# Mutations at a nanobody–amidohydrolase interface

A lysine in a target loop lay among acidic side chains of the starting nanobody (VHH). The target was an amidohydrolase family protein from Dethiosulfatibacter aminovorans, possibly a single domain of it.

Target sequence: MDASIIFINGNIVTMDNGMIAEALAVENERILYVGDNSQAMKYLSVDTCVVNLKGKTITPVYNRTNPLGFIDDILREAAESNKDNRIYELLESMTLKASRDKKTGMIREGYLADIVVLDSNPLVLSFEMLESINLESVYIDGSLVYEATKREI

Starting nanobody: QVQLQESGGGLVQAGGSLRLSCAVSGSIFGILDMDWYRQAPGKQRELVASLFSSGKANYADSVKGRFTITRDNAKNTVYLQMNSLKPEDTAVYYCHADPGTIPYPFGDLGYWGQGTQVTVSS

All structures and outcomes were computed by comparing modelled interfaces, and none was measured. Numbering runs sequentially along each chain rather than following an antibody scheme.

That lysine, target Lys54, formed salt bridges with binder Asp33, Asp35 and Asp98. Every mutation was made in the binder, and each mutant was compared with the best design so far, called the reference.

## Tyrosine 104 to isoleucine

Tyr104, in CDR3, only grazed target Thr48. The mutant was a better predicted binder and became the reference. Ile104 formed a backbone-to-backbone hydrogen bond with target Val50, perhaps because β-branched residues favor the extended shape needed to pair with a strand.

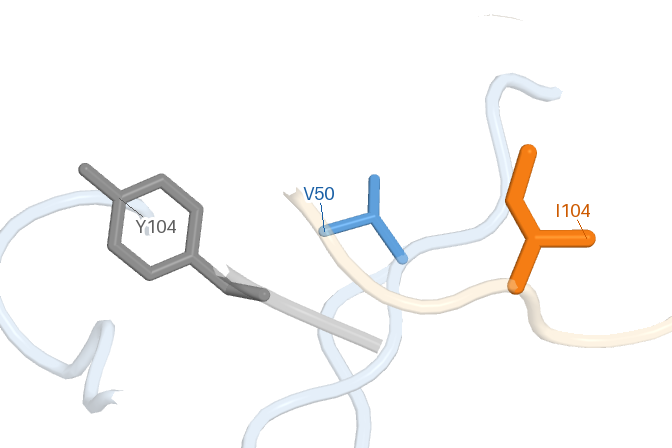
Tyrosine 104 to isoleucine near target Val50, with the old binder overlaid on the new pose, the old side chain gray, the new one orange and target residues blue. Here and below, any dashes link polar atoms that lie close in one sampled model; a bond that most other predictions lack is treated as absent in the text.

## Serine 27 to alanine and aspartate 35 to alanine

In CDR1, Ser27 brushed target Glu152, while Asp35 was salt-bridged to target Lys54. Predicted affinity fell sharply, and both mutations were discarded. The mutant could not be placed reliably. Removing the lysine's charge partner was the likelier cause, though it was not isolated.

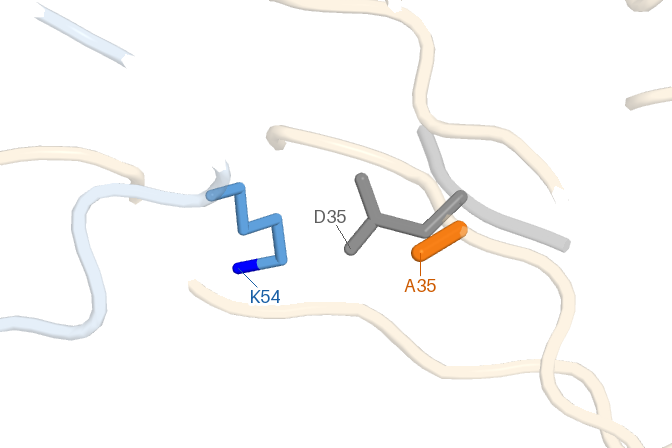
Aspartate 35 to alanine, with target Lys54.

## Isoleucine 31 to histidine and threonine 101 to serine

Ile31 (CDR1) rested against target Thr149. Thr101 (CDR3) contacted target Lys56 and Val117 and hydrogen-bonded to Ser137 and, through backbone, Tyr139. Predicted affinity was higher, and both mutations entered the reference.

His31 lay against target Lys150 and hydrogen-bonded to its backbone and that of Arg151. Ser101 retained the hydroxyl and all the threonine's contacts except target Lys56. Elsewhere, binder Tyr37 gained a hydrogen bond to target Asn52, while binder Ser54 lost its packing against target Asp119. This mutant alone could not apportion the gain.

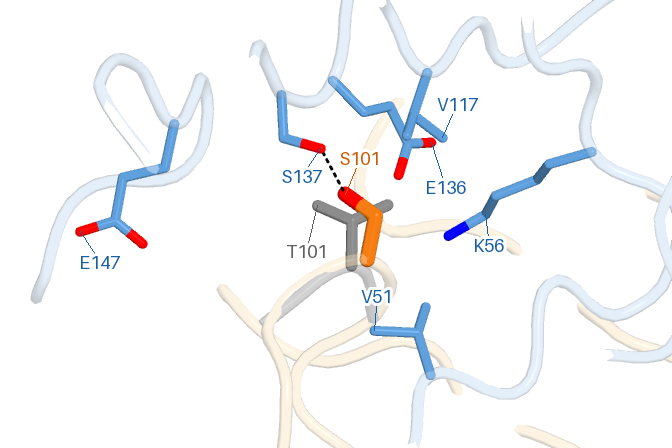
Threonine 101 to serine, with target Lys56, Val117 and Ser137 among the residues drawn.

## Serine 50 to aspartate and serine 54 to alanine

In CDR2, Ser50 lay against target Lys54, and Ser54 hydrogen-bonded to target Asp119 and touched Asn134. The mutant was a far poorer predicted binder and was dropped.

Asp50 found no lasting partner. Ala54, lacking a hydroxyl, lost the Asp119 bond, although it made backbone hydrogen bonds with target Asn134 and Lys150 and touched Glu136. Binder Asp35 and Leu47 stopped packing against the target's Lys54, and the Tyr37 bond disappeared. Either mutation could have been responsible.

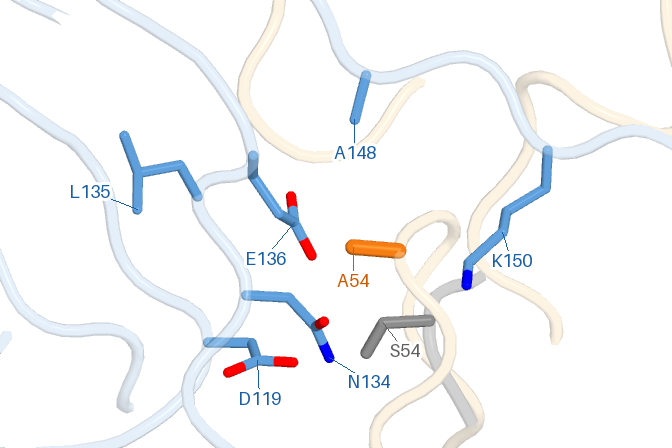
Serine 54 to alanine, with target Asp119, Asn134, Glu136 and Lys150 among the residues drawn.

## Isoleucine 104 to valine

Ile104 paired its backbone with target Val50. Predicted affinity was essentially unchanged, so isoleucine stayed. Valine, also β-branched, kept the bond, suggesting that backbone shape mattered more than the extra carbon.

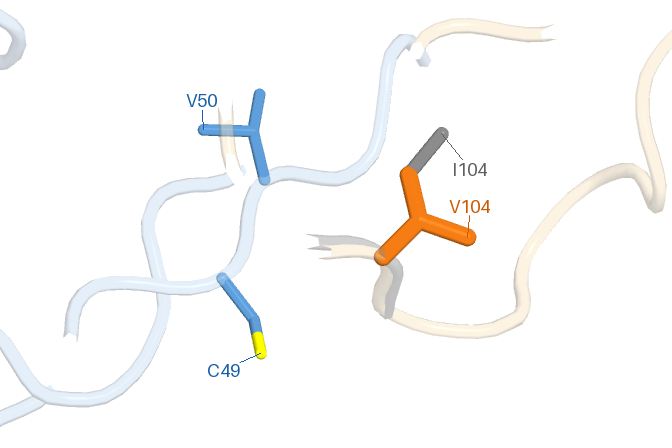
Isoleucine 104 to valine, with target Cys49 and Val50.

## Asparagine 58 to aspartate and glycine 100 to tyrosine

Asn58 (CDR2) hydrogen-bonded to the backbone of target Lys54, and Gly100 (CDR3) lightly touched target Val51, Asn52 and Lys56. Predicted affinity was much lower, and neither mutation was kept.

Asp58, without an amide donor, lost its bond. Tyr100 lay against target Val50 and Asn52 and paired backbones with the latter, but binder Tyr37, Leu47 and Ser101 each lost contacts. The missing donor, the ring's bulk or both may have unsettled the interface.

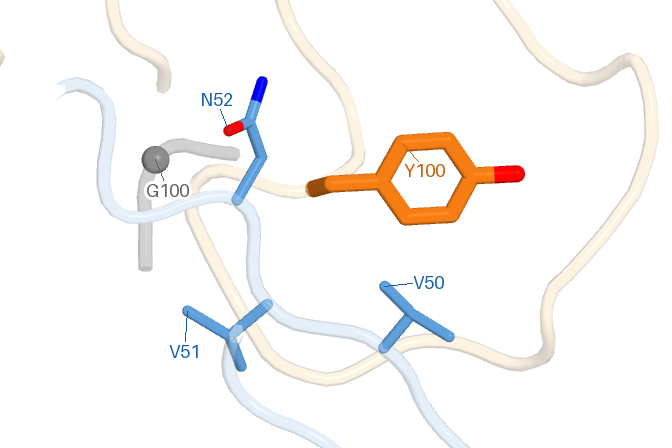
Glycine 100 to tyrosine near target Val50, Val51 and Asn52, with the old binder overlaid on the new pose.

## Histidine 31 to isoleucine

His31 hydrogen-bonded to the backbone of target Lys150 and Arg151. Reversion left predicted affinity about level, and histidine remained. Ile31 returned to target Thr149. The histidine's bonds thus seemed dispensable, pointing to Ser101 as the source of the earlier gain.

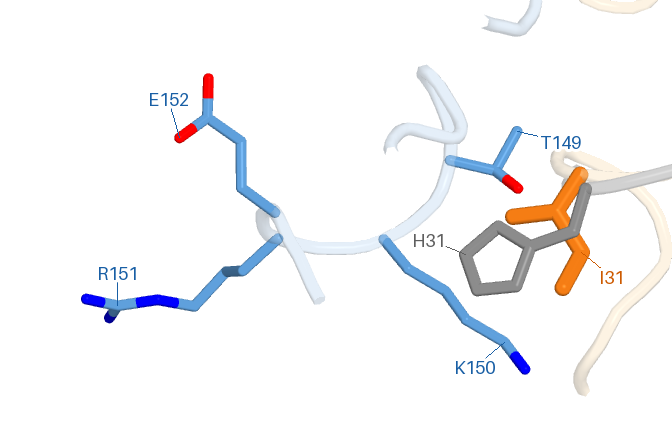
Histidine 31 to isoleucine, with target Thr149, Lys150, Arg151 and Glu152.

## Serine 50 to asparagine and phenylalanine 106 to valine

Ser50 adjoined target Lys54. Phe106 (CDR3) covered target Met41, Leu44 and Val50 and paired backbones with Thr48. This was a much poorer predicted binder, and the reference stood.

Asn50 scarcely reached the lysine, and the hydrogen bonds of binder Tyr37 and Asn58 were lost. Val106 kept the phenylalanine's contacts except target Met41. Either disturbance around the lysine or reduced hydrophobic cover could have explained the loss.

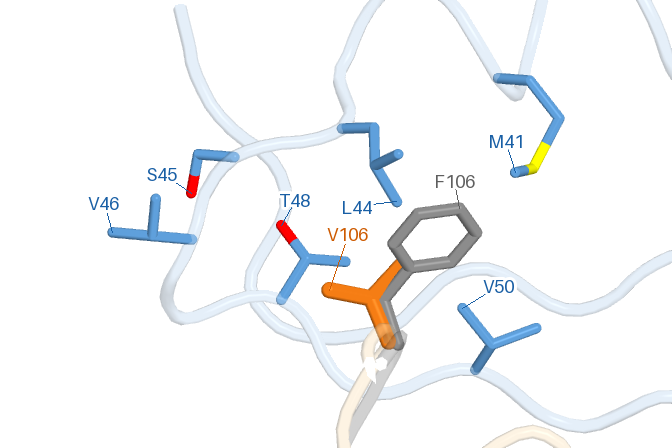
Phenylalanine 106 to valine, with target Met41, Leu44, Thr48 and Val50 among the residues drawn.

## Glycine 100 to aspartate and isoleucine 104 to leucine

Gly100 skimmed target Val51, Asn52 and Lys56, while Ile104 paired with target Val50. Predicted affinity dropped steeply, and the pair was rejected. No dependable binding mode emerged. Crowding at position 100 and lost β-branching at 104 were both plausible causes.

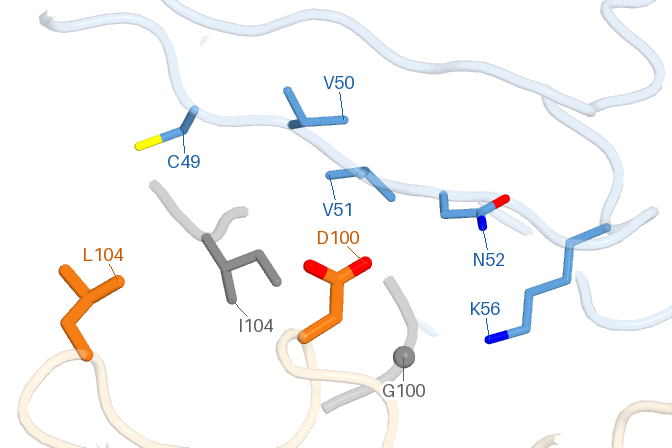
Glycine 100 to aspartate and isoleucine 104 to leucine, overlaid on the reference pose near target Cys49, Val50, Val51, Asn52 and Lys56.

## Isoleucine 28 to serine and serine 53 to threonine

Ile28 (CDR1) had no persistent target contact in the reference, and Ser53 (CDR2) just reached target Thr149. Together the mutations gave a better predicted binder, which became the reference. Ser28 likewise found no stable partner, whereas Thr53 settled against Thr149. Its added methyl may have improved the fit, but neither mutation was tested alone.

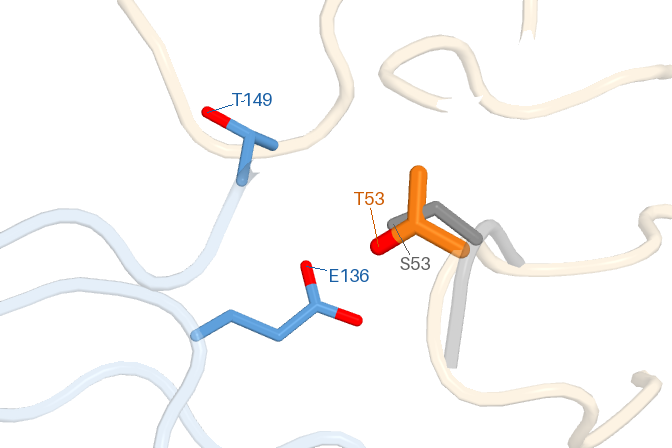
Serine 53 to threonine, with target Glu136 and Thr149.

## Serine 50 to tyrosine

Ser50 now touched target Lys54 only lightly. Predicted affinity was lower with tyrosine, so serine stayed. The ring lay against the lysine, but the hydrogen bonds of binder Tyr37 and Asn58 were lost. Every larger residue tried here coincided with loss of the Tyr37 bond, suggesting limited room.

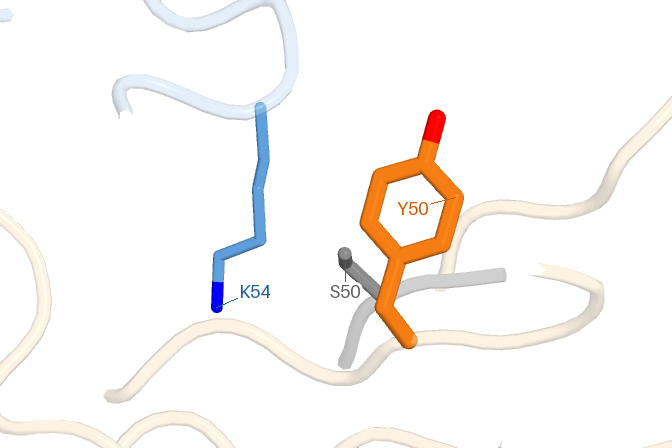
Serine 50 to tyrosine, with target Lys54.

## Aspartate 35 to arginine

Asp35 formed a salt bridge with target Lys54. This single mutation made a far poorer predicted binder and was discarded. The modelled placement became uncertain. Arginine, like alanine earlier, removed the carboxylate, and it probably also repelled the lysine.

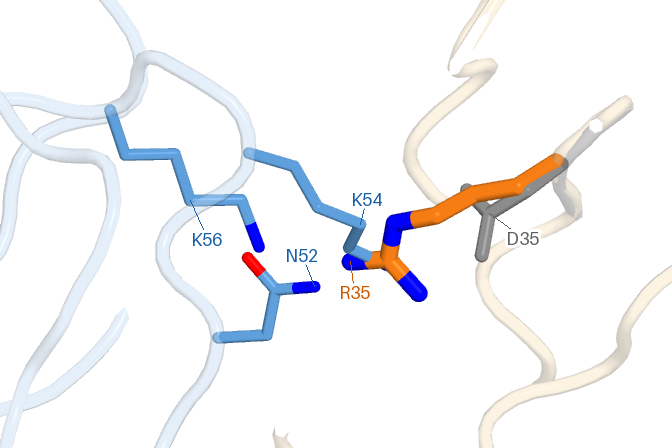
Aspartate 35 to arginine, overlaid on the reference pose near target Asn52, Lys54 and Lys56.

## Aspartate 98 to tyrosine and proline 105 to glutamine

In CDR3, Asp98 was salt-bridged to target Lys54, and Pro105 grazed target Thr48 and Cys49. Predicted affinity was far lower, and the reference was retained. No trustworthy complex was obtained, possibly because the charge pair was broken or the loop lost proline's rigidity.

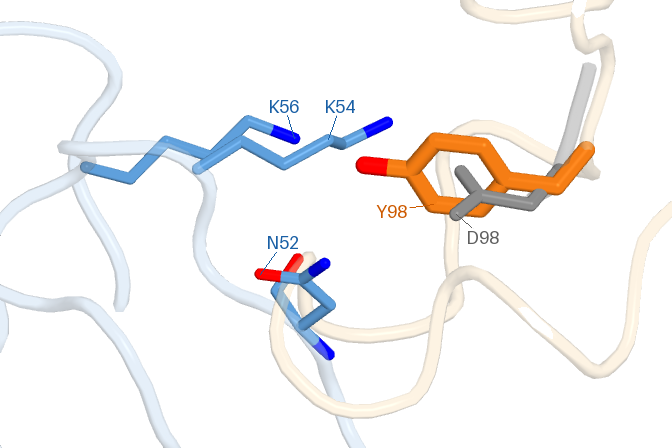
Aspartate 98 to tyrosine, overlaid on the reference pose near target Asn52, Lys54 and Lys56.

## Phenylalanine 106 to valine

Phe106 still covered target Met41, Leu44 and Val50. The mutant was a comparable predicted binder, and phenylalanine was kept. Val106 exchanged target Met41 for Val46 and preserved the backbone bond with Thr48. A smaller hydrophobic residue apparently sufficed, implicating Asn50 in the earlier double mutant, although the reference had since changed.

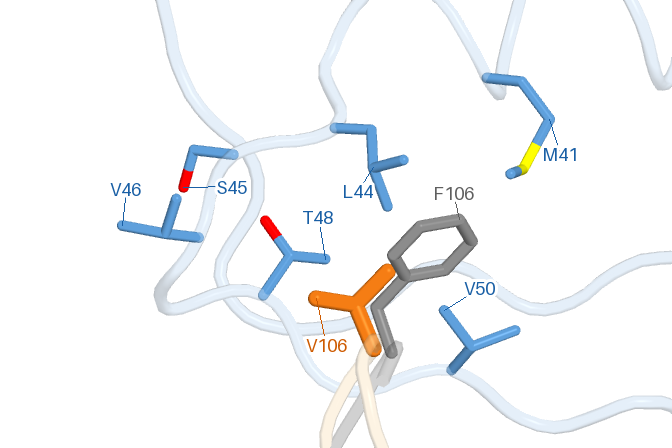
Phenylalanine 106 to valine, with target Met41, Leu44, Val46, Thr48 and Val50 among the residues drawn.

## Aspartate 98 to proline and proline 105 to alanine

Asp98 paired with target Lys54, while Pro105 lay at the edge of target Thr48 and Cys49. A large fall in predicted affinity followed, and neither mutation was adopted. The binder's position was again unresolved. Both mutants lacking Asp98 also lacked Pro105, so the salt bridge remained a likely but unproven explanation.

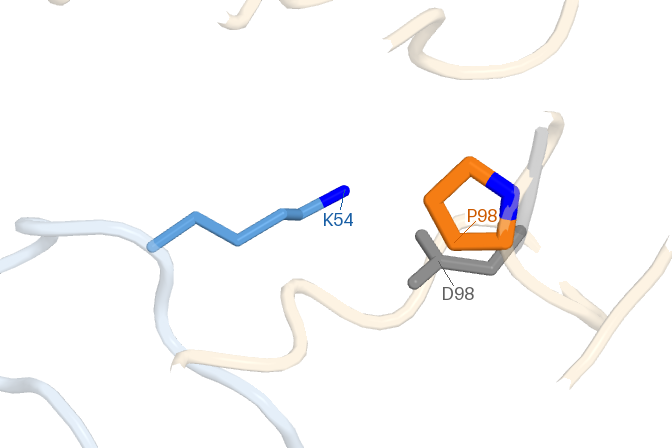
Aspartate 98 to proline, overlaid on the reference pose near target Lys54.

## The resulting design and the target's preferences

The best design carried Ser28, His31, Thr53, Ser101 and Ile104. It was a far better predicted binder than the start, with a confidently modelled interface.

Final sequence: QVQLQESGGGLVQAGGSLRLSCAVSGSSFGHLDMDWYRQAPGKQRELVASLFTSGKANYADSVKGRFTITRDNAKNTVYLQMNSLKPEDTAVYYCHADPGSIPIPFGDLGYWGQGTQVTVSS

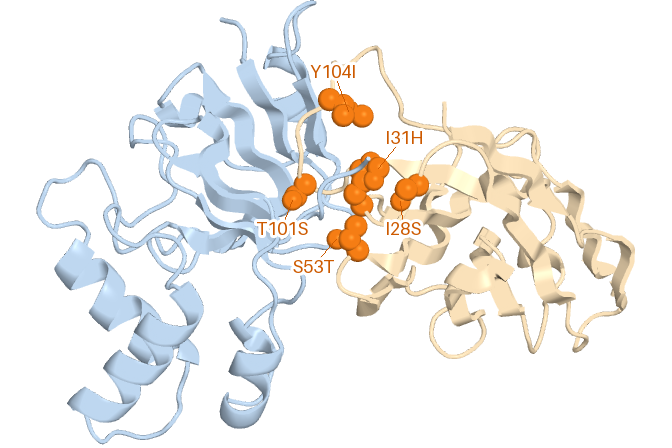
The final complex, with the target pale blue, the binder pale orange and side chains that differ from the start as orange spheres.

The predictions favored carboxylates around target Lys54, at binder positions 33, 35 and 98, with the firmest evidence for Asp35. Nearby, they favored a small serine at 50 and preserved hydrogen bonds from binder Tyr37 and Asn58. Binder Ser54 and Lys56 supplied polar partners for target Asp119, though neither was varied alone.

In CDR3, the predictions favored backbone pairing with target Thr48 and Val50, a β-branched residue at 104, a hydrophobic one at 106 and a small hydroxyl-bearing residue at 101, facing target Ser137. Binder Thr53 suited target Thr149, while position 31 accepted histidine or isoleucine.

The predictions argued against a positive charge at 35 and a larger residue at 50. Less certainly, because these mutations came only in pairs, they disfavored replacing binder Asn58, Asp98, Gly100 or Pro105.